Designing an antibody against an Hpt domain from Tateyamaria

A histidine exposed on the side of a helix is the signature of an Hpt domain, a module that relays phosphoryl groups in bacterial signalling. The target here is an Hpt domain-containing protein from Tateyamaria, and the binder is an antibody Fv. All structures and effects described come from computation, with none measured by experiment.

The target sequence is: MAIDHDALKKLLDIVGGDPEDLAEFIEDFIEIAPNLVAEMRDGSSAADWEKVRIAAHTLKSNAKDLGAPDLSELSKALEDQCKTGNTAESVVLIDQIAAQTTAATAGLSEIDPATL

The starting heavy and light chains are: VH: DVQLQESGPSLVKPSQTLSLTCSVTGDSISDDEWSWIRKFPGNRLEYMGYVDDDGDSDYNPSLKSRISITRDTSKNQYYLDLNSVTTEDTATYYCANDSPDYWGQGTLVTVSA VL: DIVLTQSPATLSVTPGNSVSLSCRASQSVYYFLHWYQQKSHESPRLLIKFRKFRASGIPSRFSGSGSGTDFTLSINSVETEDFGMYFCQQSLGPPITFGGGTKLEIK

Backbone model:
């Protein structure tokens, strides 16, 4: 649930220190994160594990940068399942990722980058 | 201030293994993803693969049968091994971090009999 | 693999004029598109991250726009130091891929 503010401070520096740029980055992520979860569900349903792996990799990296380590760890676990072929538990893991995506985007929408 | 430096041979014979080292200073390699990228004659860039913060590697599918990327955190170095090279592997090889924000200077490797 | 197609391959311009460089992706990369400059005998330098955010130290005459499959790098009032190669790169999928580049040269 809690967003890691130190990660957001680091990301603010990376995008040039302008709080408006960080706010736009956050808005972009909030917009696309549900699409990544949908890609995971579609891929899993079609046994297209490369599609699932790509979506999981993307979410892992972005969640880490945006201060959502629990979401990042779950996404890494799904990526690893796809890489090793051990995908029997993938539906349960995707459900957990969906819930954490909702929690992370809700937490991010409450962040005021100017207060970092 | 992070710096990356490639080292290794500038000439390799066909069918041999190309081995390069990237030495990283100014940061620990334990906490990030570290990659190899090459630039062919004619300015085409190819992302080759990376080693992550757990020491696991992921490779471009076009190279997966011949490539190995490994690291030694005690030396703060990571490595490229490319097996069974041909003249088509002639390129400038760069080490870089994951985004990449930091690039090495690049090292030209020529594959020729 | 996600293919990035850059156009034009070469762009000749007189300093002081403005230019736009195109990058088209074979499938949507959302906002995961980045721009690099590489001058002769140098390593690539990050210009624009996530389609529109200038990297630290990059002059404001550089800007990026687009989303999905169509992206543009714009350089207002080109300076002599701007000549060189420009590459787009996507970071959505593994593997990461680069465009074929646009050479910006003096007219």
């Amino acid at each position: 649930m809690a967003i890691d503010h130190d990660a957001l401070k680091k990301l603010l520096d990376i995008v040039g220190g302008d709080p408006e740029d960080l706010a736009e980055f956050i808005e972009d992520f909030i917009e696309i994160a549900p699409n990544l979860v949908a890609e995971m569900r579609d891929g899993s349903s079609a046994a297209d594990w490369e599609k699932v792996r790509i979506a999981a990799h993307t979410l892992k990296s972005n969640a880490k940068d945006l201060g959502a380590p629990d979401l990042s760890e779950l996404s890494k676990a799904l990526e690893d399942q796809c890489k090793t072929g051990n995908t029997a538990e993938s539906v349960v893991l995707i459900d957990q990722i969906a819930a954490q995506t909702t929690a992370a985007t809700a937490g991010l929408s409450e962040i005021d980058p100017a207060t970092l | 201030d992070v710096q990356l430096q490639e080292s290794g041979p500038s000439l390799v014979k066909p069918s041999q293994t190309l081995s390069l080292t990237c030495s990283v200073t100014g940061d620990s390699i334990s906490d990030d993803e570290w990659s190899w990228i090459r630039k062919f004659p004619g300015n085409r860039l190819e992302y080759m693969g990376y080693v992550d913060d757990d020491g696991d590697s992921d490779y471009n599918p076009s190279l997966k049968s011949r490539i190995s990327i490994t690291r030694d955190t005690s030396k703060n170095q990571y490595y490229l091994d490319l097996n069974s090279v041909t003249t088509e592997d002639t390129a400038t090889y760069y080490c870089a971090n994951d985004s990449p924000d930091y690039w090495g200077q690049g090292t030209l490797v020529t594959v020729s009999a | 693999d996600i293919v990035l197609t850059q156009s034009p391959a070469t762009l000749s311009v007189t300093p002081g004029n403005s230019v736009s460089l195109s990058c088209r992706a074979s499938q949507s990369v959302y906002y995961f598109l980045h721009w690099y400059q590489q001058k002769s005998h140098e390593s690539p330098r990050l210009l624009i991250k996530f389609r529109k955010f200038r990297a630290s130290g990059i002059p404001s005459r550089f800007s990026g726009s687009g989303s999905g499959t169509d992206f543009t790098l714009s350089i207002n009032s080109v300076e002599t130091e701007d000549f060189g190669m420009y590459f787009c790169q996507q970071s959505l999928g593994p593997p990461i891929t680069f465009g074929g580049g646009t050479k910006l040269e003096i007219k």

Numbering is sequential along each chain and follows no antibody scheme. At the start, the target's H57 lies against heavy-chain Y50 and light-chain P94. Acidic heavy-chain residues pair with the target's R53, K60, K64 and K76, while aromatic and basic light-chain residues meet a helical stretch from D21 to I32. Each mutant is built on and compared with the reference, meaning the best design so far, which is initially the starting Fv.

Light-chain R51Y, in CDR-L2, is predicted to be neutral. The arginine forms a salt bridge with the target's D28, which the tyrosine only grazes. That ion pair seems to contribute little, and the reference is unchanged.

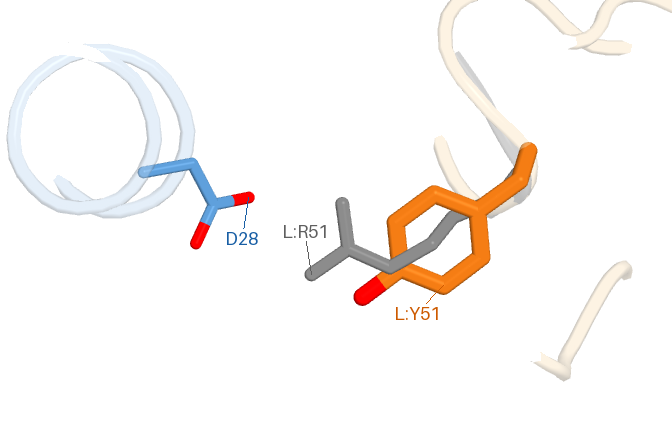
Light-chain R51Y beside target D28, with the old side chain gray, the new one orange and the target's residues blue. The close-ups each come from a single predicted structure, whose polar contacts are dashed; the text follows the consensus of the predictions, so the two can differ.

Light-chain R51N also leaves predicted binding about the same. The short asparagine makes no lasting contact with the target. Elsewhere, heavy-chain D58 loses its salt bridge to target R53, and light-chain Y31 leaves target F29. Both replacements suggest a tolerant position in this setting, and R51 stays.

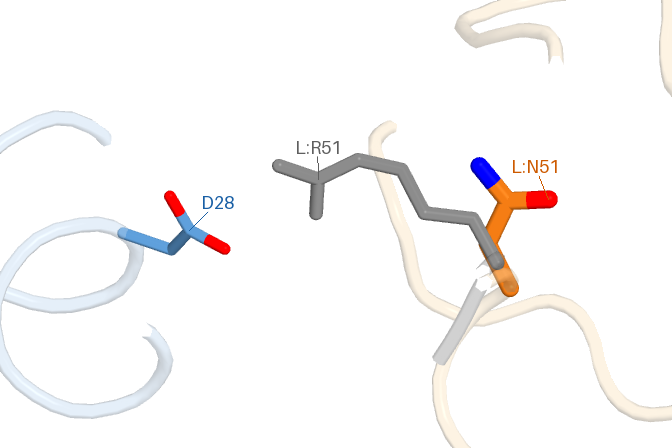
Light-chain R51N beside target D28.

Light-chain F32L and F53N together are predicted to weaken binding. In CDR-L1, F32 rests against the target's T58 and N62, which leucine hardly reaches. In CDR-L2, F53 covers the target's D21, E24 and F25, whereas asparagine lies against V15. Reduced nonpolar contact is a plausible cause, though either mutation could be responsible, and neither is kept.

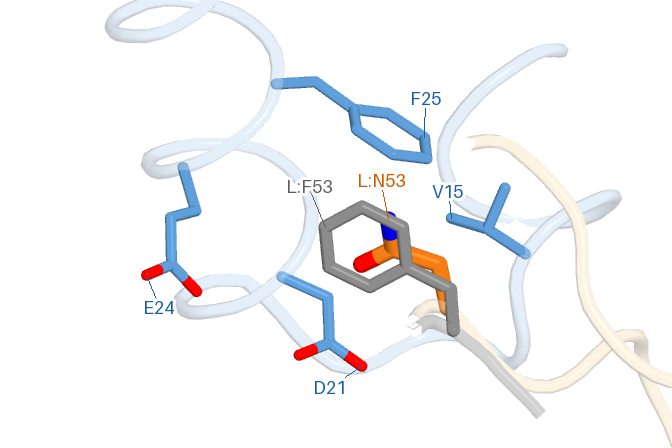
Light-chain F53N with target V15, D21, E24 and F25.

On its own, light-chain F53R is predicted to be deleterious. Arginine keeps the contact with target F25 and adds a salt bridge to D28, but gives up the ring's contacts with D21 and E24. This spot may prefer a nonpolar side chain despite the acids nearby, so the phenylalanine stays.

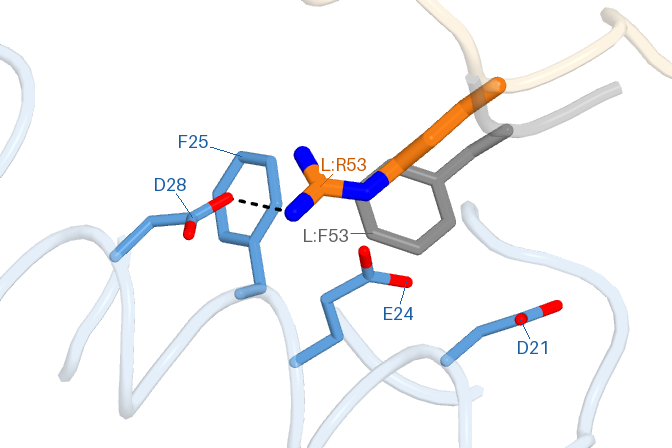
Light-chain F53R with target D21, E24, F25 and D28.

Light-chain Y31R, in CDR-L1, is predicted to strengthen binding. The tyrosine lies against the target's D28, F29 and I32 and hydrogen-bonds to N62. Arginine instead lies along F25 and D28, forming a salt bridge with the latter. Around it, light-chain R51 switches from target D28 to E24, light-chain K52 gains a salt bridge to target D21, and light-chain F32 leaves target T58. The gain probably reflects better pairing of charges along this acidic helix, and the mutant becomes the reference.

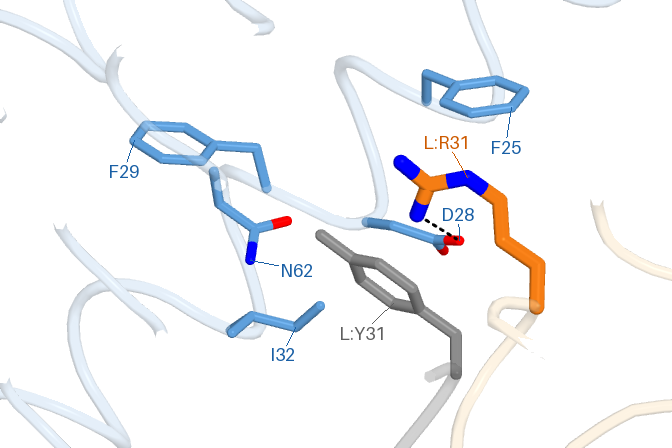
Light-chain Y31R with target F25, D28, F29, I32 and N62.

In CDR-L3, light-chain L92F is predicted to be beneficial. Leucine at this point offers a backbone hydrogen bond to the target's T58. Phenylalanine preserves that bond and settles against both T58 and I32. The larger ring appears to cover nonpolar surface spanning two helices, and it is carried forward.

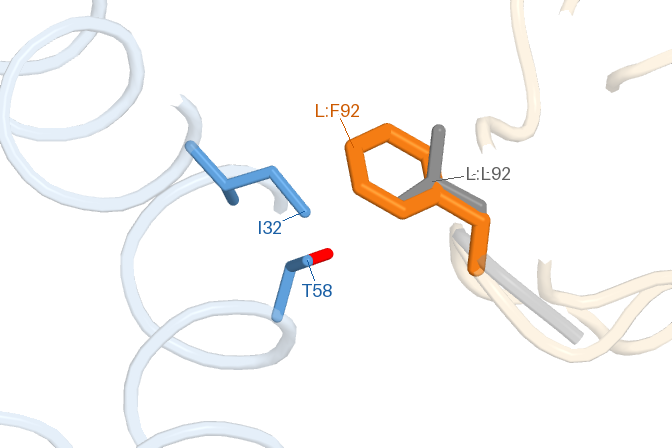
Light-chain L92F with target I32 and T58.

Combining heavy-chain S57T and D58Y with light-chain Y30W is predicted to weaken binding greatly. In CDR-H2, position 57 loses a faint contact with the target's K83. Heavy-chain D58, which in this reference pairs with K83 while sitting near the like-charged E79, gives way to a tyrosine that merely brushes target R53. In CDR-L1, tryptophan extends the tyrosine's contact with target I32 to E31. The lost salt bridge is a likely suspect, but this mutant cannot separate the causes and is set aside.

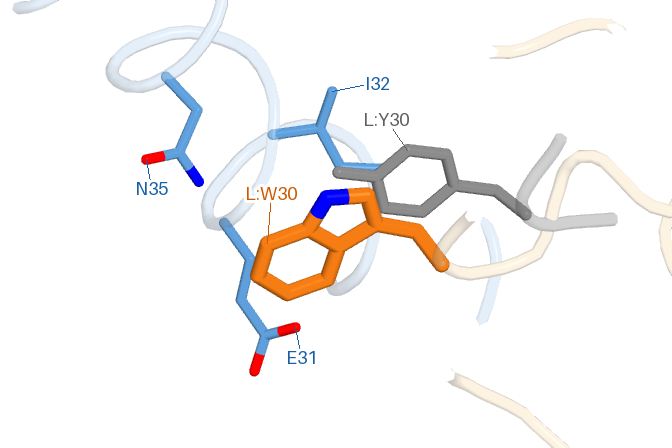
Light-chain Y30W with target E31, I32 and N35.

Heavy-chain D53E, in CDR-H2, has a neutral predicted effect. Both acids form a salt bridge with the target's K64, so the extra methylene seems to be accommodated without advantage. The reference keeps its aspartate.

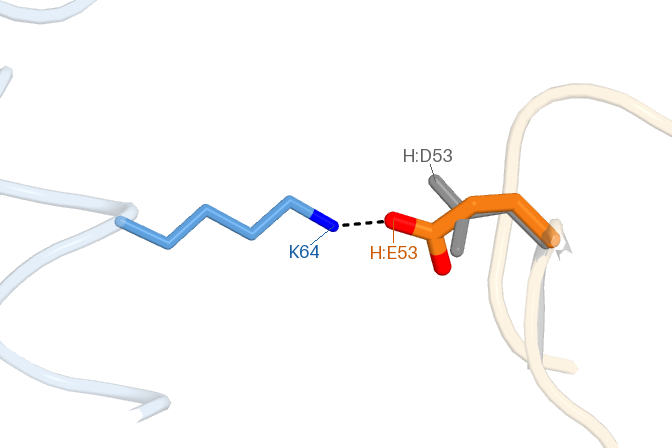
Heavy-chain D53E beside target K64.

Predicted binding weakens with light-chain P94Y, in CDR-L3. Proline sits against the target's I54 and H57, while tyrosine retains only H57. Light-chain F92 loses its backbone hydrogen bond to target T58 and light-chain K52 its salt bridge to target E24, although heavy-chain S57 gains a backbone hydrogen bond to target K83. A large ring may fit poorly beside I54, and the mutation is dropped.

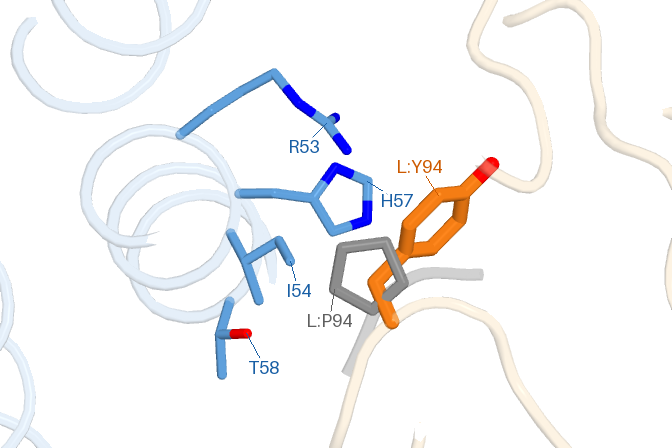
Light-chain P94Y with target R53, I54, H57 and T58.

Heavy-chain Y50L with heavy-chain D53K is predicted to be neutral. Leucine loses the tyrosine's contact with target H57, and lysine replaces the salt bridge to target K64 with a close approach of two positive charges. Both changes look unfavorable, so the contacts do not explain the result, unless these CDR-H2 interactions matter little. The reference stands.

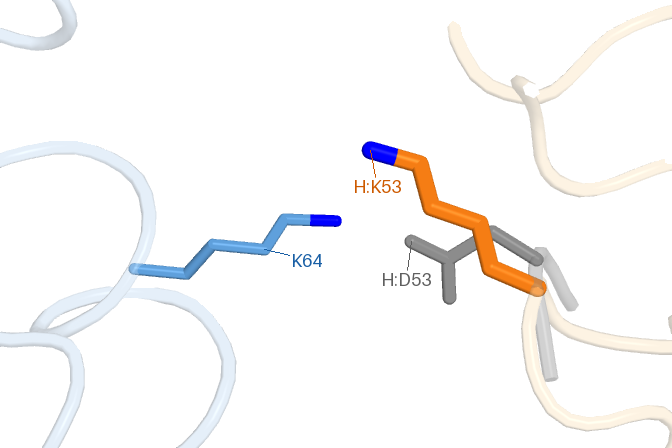
Heavy-chain D53K beside target K64.

The combination of heavy-chain S57R with light-chain F53Y and P94A is predicted to be deleterious. Arginine, like serine, only skims the target's K83. Tyrosine keeps the phenylalanine's current contacts with target V15 and D21 and hydrogen-bonds to D21, but loses F25. Alanine holds target H57 and lets go of I54. Elsewhere, heavy-chain D58 gains a hydrogen bond to target H57, and light-chain K52 loses its pairing with target E24. The new hydrogen bonds may not make up for what is lost, and none of these mutations is kept.

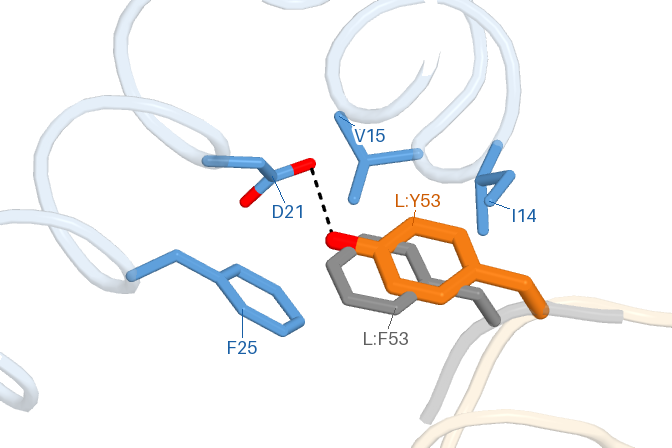
Light-chain F53Y with target I14, V15, D21 and F25.

Heavy-chain D58V alone is predicted to be strongly deleterious. Valine lies against the target's H57 and removes the like-charge approach to E79, but it cannot form the aspartate's salt bridge with K83. Together with the earlier mutant containing D58Y, this suggests that the acid is worth much more than any repulsion costs. D58 remains.

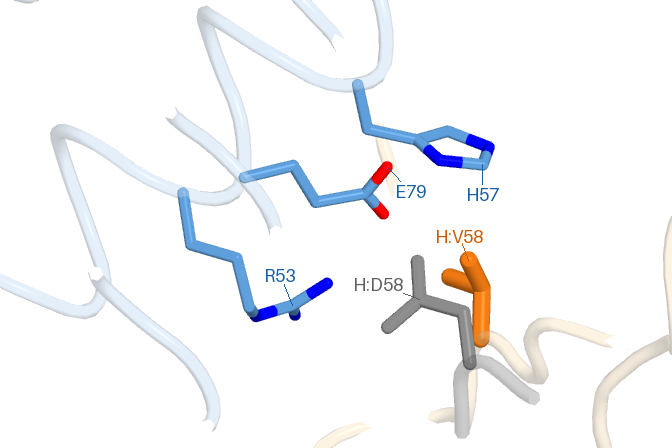
Heavy-chain D58V with target R53, H57 and E79, the old binder overlaid on the new pose.

With heavy-chain D53M, predicted binding is essentially unchanged. Methionine gives up the salt bridge and makes only glancing contact with target K64. Acidic, basic and nonpolar residues have all been tolerated here, which implies that this ion pair carries little weight. The reference is retained.

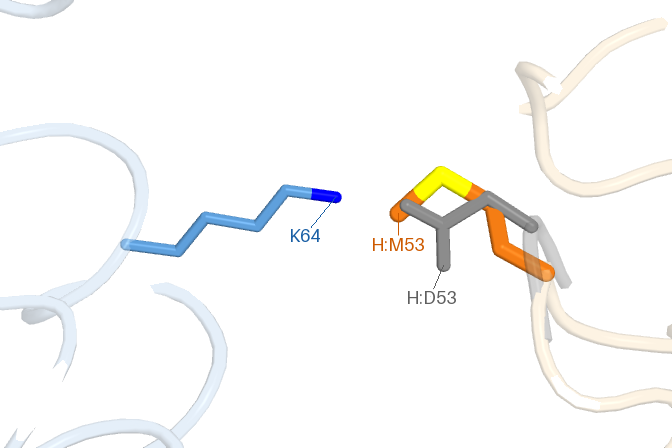
Heavy-chain D53M beside target K64.

Heavy-chain D52N paired with light-chain R31E is predicted to weaken binding sharply. In CDR-H2, asparagine reduces a salt bridge with target K76 to a faint touch. Light-chain R31, which in this reference pairs with both target E24 and D28, becomes a glutamate pressed against the like-charged D28. The pose shifts: light-chain R51 returns from target E24 to D28, light-chain K52 parts from target D21, and light-chain F92 leaves target I32. New contacts from light-chain Y30 to target E39 and light-chain F32 to target T58 do not appear to compensate. Charge reversal is a plausible cause, although D52N may share the cost, and both are discarded.

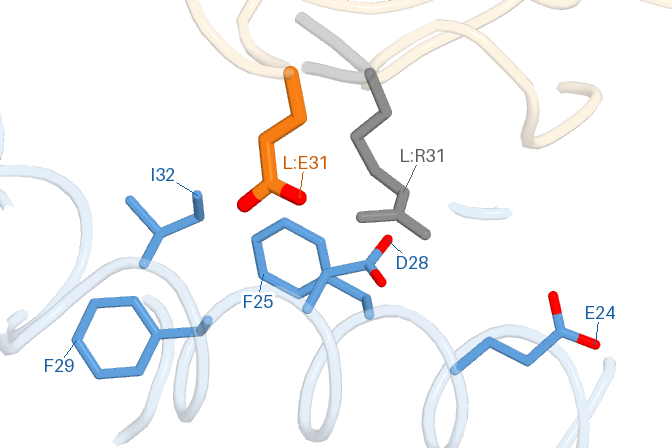
Light-chain R31E with target E24, F25, D28, F29 and I32.

Heavy-chain E33A and S57T, together with light-chain G93Q, are predicted to be beneficial. In CDR-H1, E33 no longer holds its initial salt bridge to target K60, and alanine makes no stable contact either. Threonine, like serine, just grazes target K83. In CDR-L3, glycine scarcely meets target T58, whereas glutamine lies against I54, though light-chain F92 loses its backbone hydrogen bond to T58. The added contact with I54 could explain the gain, but no mutant isolates it. All three mutations enter the reference.

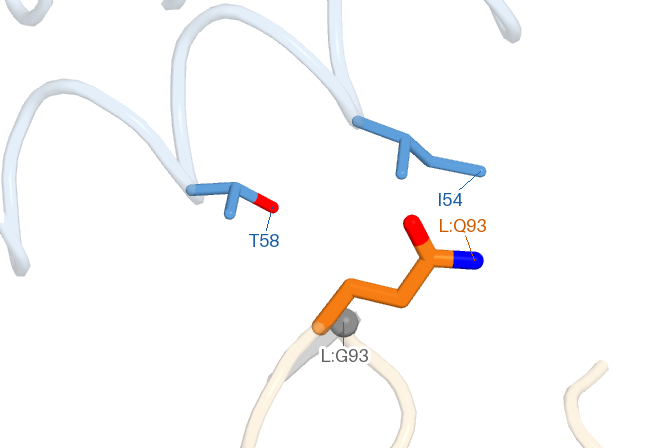
Light-chain G93Q with target I54 and T58.

Light-chain Y30D and P94T together bring a large predicted loss of binding. Y30 by now rests on the target's E31 and I32 and hydrogen-bonds to N35, while aspartate ends up against T58. Threonine loses the proline's contacts with target I54 and H57. The pose moves, with light-chain R31 sliding from target F25 to I32, light-chain R51 losing target E24, and light-chain K52 picking up target D28. Placing small polar residues at both packing sites probably unseats the light chain, and the reference is kept.

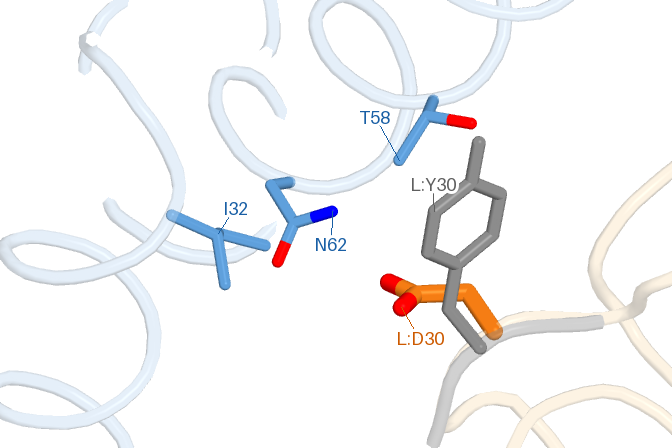
Light-chain Y30D with target I32, T58 and N62, the old binder overlaid on the new pose.

Light-chain F53L and P94I together are predicted to strengthen binding. Leucine keeps the contact with target V15 while giving up D21 and F25. Isoleucine holds both target I54 and H57, which none of the other replacements for this proline does. Light-chain F92 regains its backbone hydrogen bond to target T58, and the framework residue light-chain K49 hydrogen-bonds to the backbone of target I14. These aliphatic side chains may let the light chain seat better, although their separate effects are unknown. The pair is carried forward.

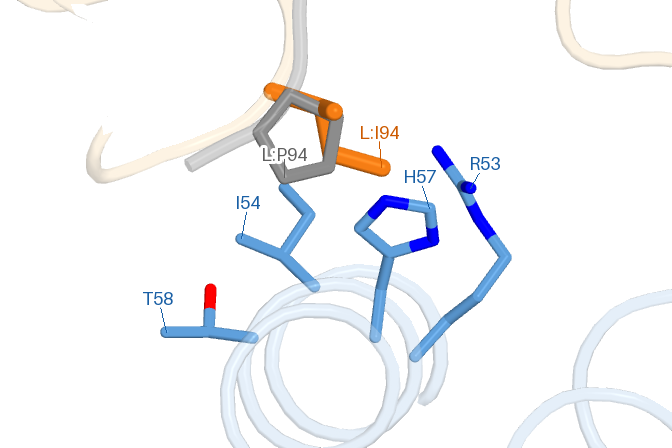
Light-chain P94I with target R53, I54, H57 and T58.

Light-chain Y30W with F32V is predicted to be deleterious. Tryptophan adds target D28 to the contacts with E31 and I32, but loses the tyrosine's hydrogen bond to N35. Valine loses the phenylalanine's light touch on target I32 and N62. Light-chain R31 also leaves target F25, and light-chain F92 loses its hydrogen bond to target T58. The original rings may help position their neighbors, and both stay.

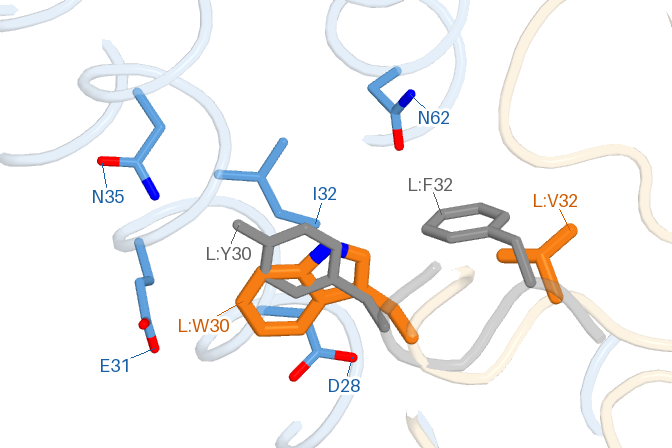
Light-chain Y30W and F32V with target D28, E31, I32, N35 and N62.

The best design overall carries heavy-chain E33A and S57T, and light-chain Y31R, F53L, L92F, G93Q and P94I. It is predicted to bind far more strongly than the starting Fv, and its interface is modelled with confidence.

Its sequences are: VH: DVQLQESGPSLVKPSQTLSLTCSVTGDSISDDAWSWIRKFPGNRLEYMGYVDDDGDTDYNPSLKSRISITRDTSKNQYYLDLNSVTTEDTATYYCANDSPDYWGQGTLVTVSA VL: DIVLTQSPATLSVTPGNSVSLSCRASQSVYRFLHWYQQKSHESPRLLIKFRKLRASGIPSRFSGSGSGTDFTLSINSVETEDFGMYFCQQSFQIPITFGGGTKLEIK

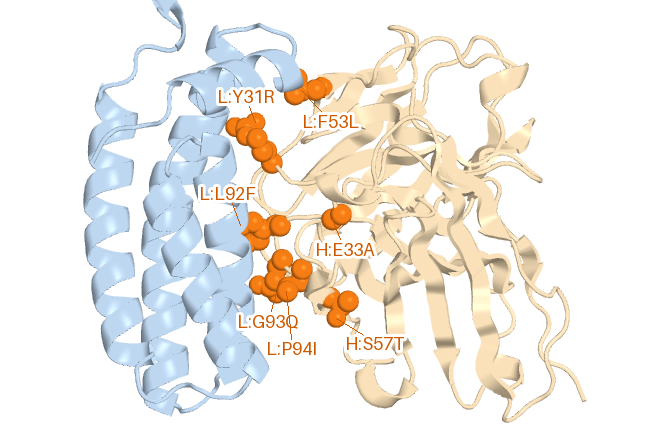
The final complex, with the target pale blue, the binder pale orange and side chains that differ from the start as orange spheres.

Against this target, the predictions favor positive charge facing D21, E24 and D28, supplied by light-chain R31, R51 and K52. Placement matters: arginine helps at light-chain 31, hurts at light-chain 53, and is replaceable at light-chain 51 in the starting design. On the heavy chain, they favor an acid at position 58, which in the final model pairs with target R53, while heavy-chain D56 pairs with target K76. Heavy-chain 53 is tolerant.

Between these charged regions, the predictions favor close packing. Light-chain F92 spans target I32 and T58, and light-chain Q93 and I94 cover target I54, with the isoleucine also meeting H57. Light-chain Y30 combines contact with target I32 and a hydrogen bond to N35, while light-chain F50 and L53 supply nonpolar partners for target F25 and V15. The clearest things to avoid are removing the acid at heavy-chain 58 and placing residues at light-chain 94 that lose target I54. On the evidence of combined mutants only, it also seems best to avoid an acid at light-chain 31, replacing light-chain Y30, or shrinking light-chain F32.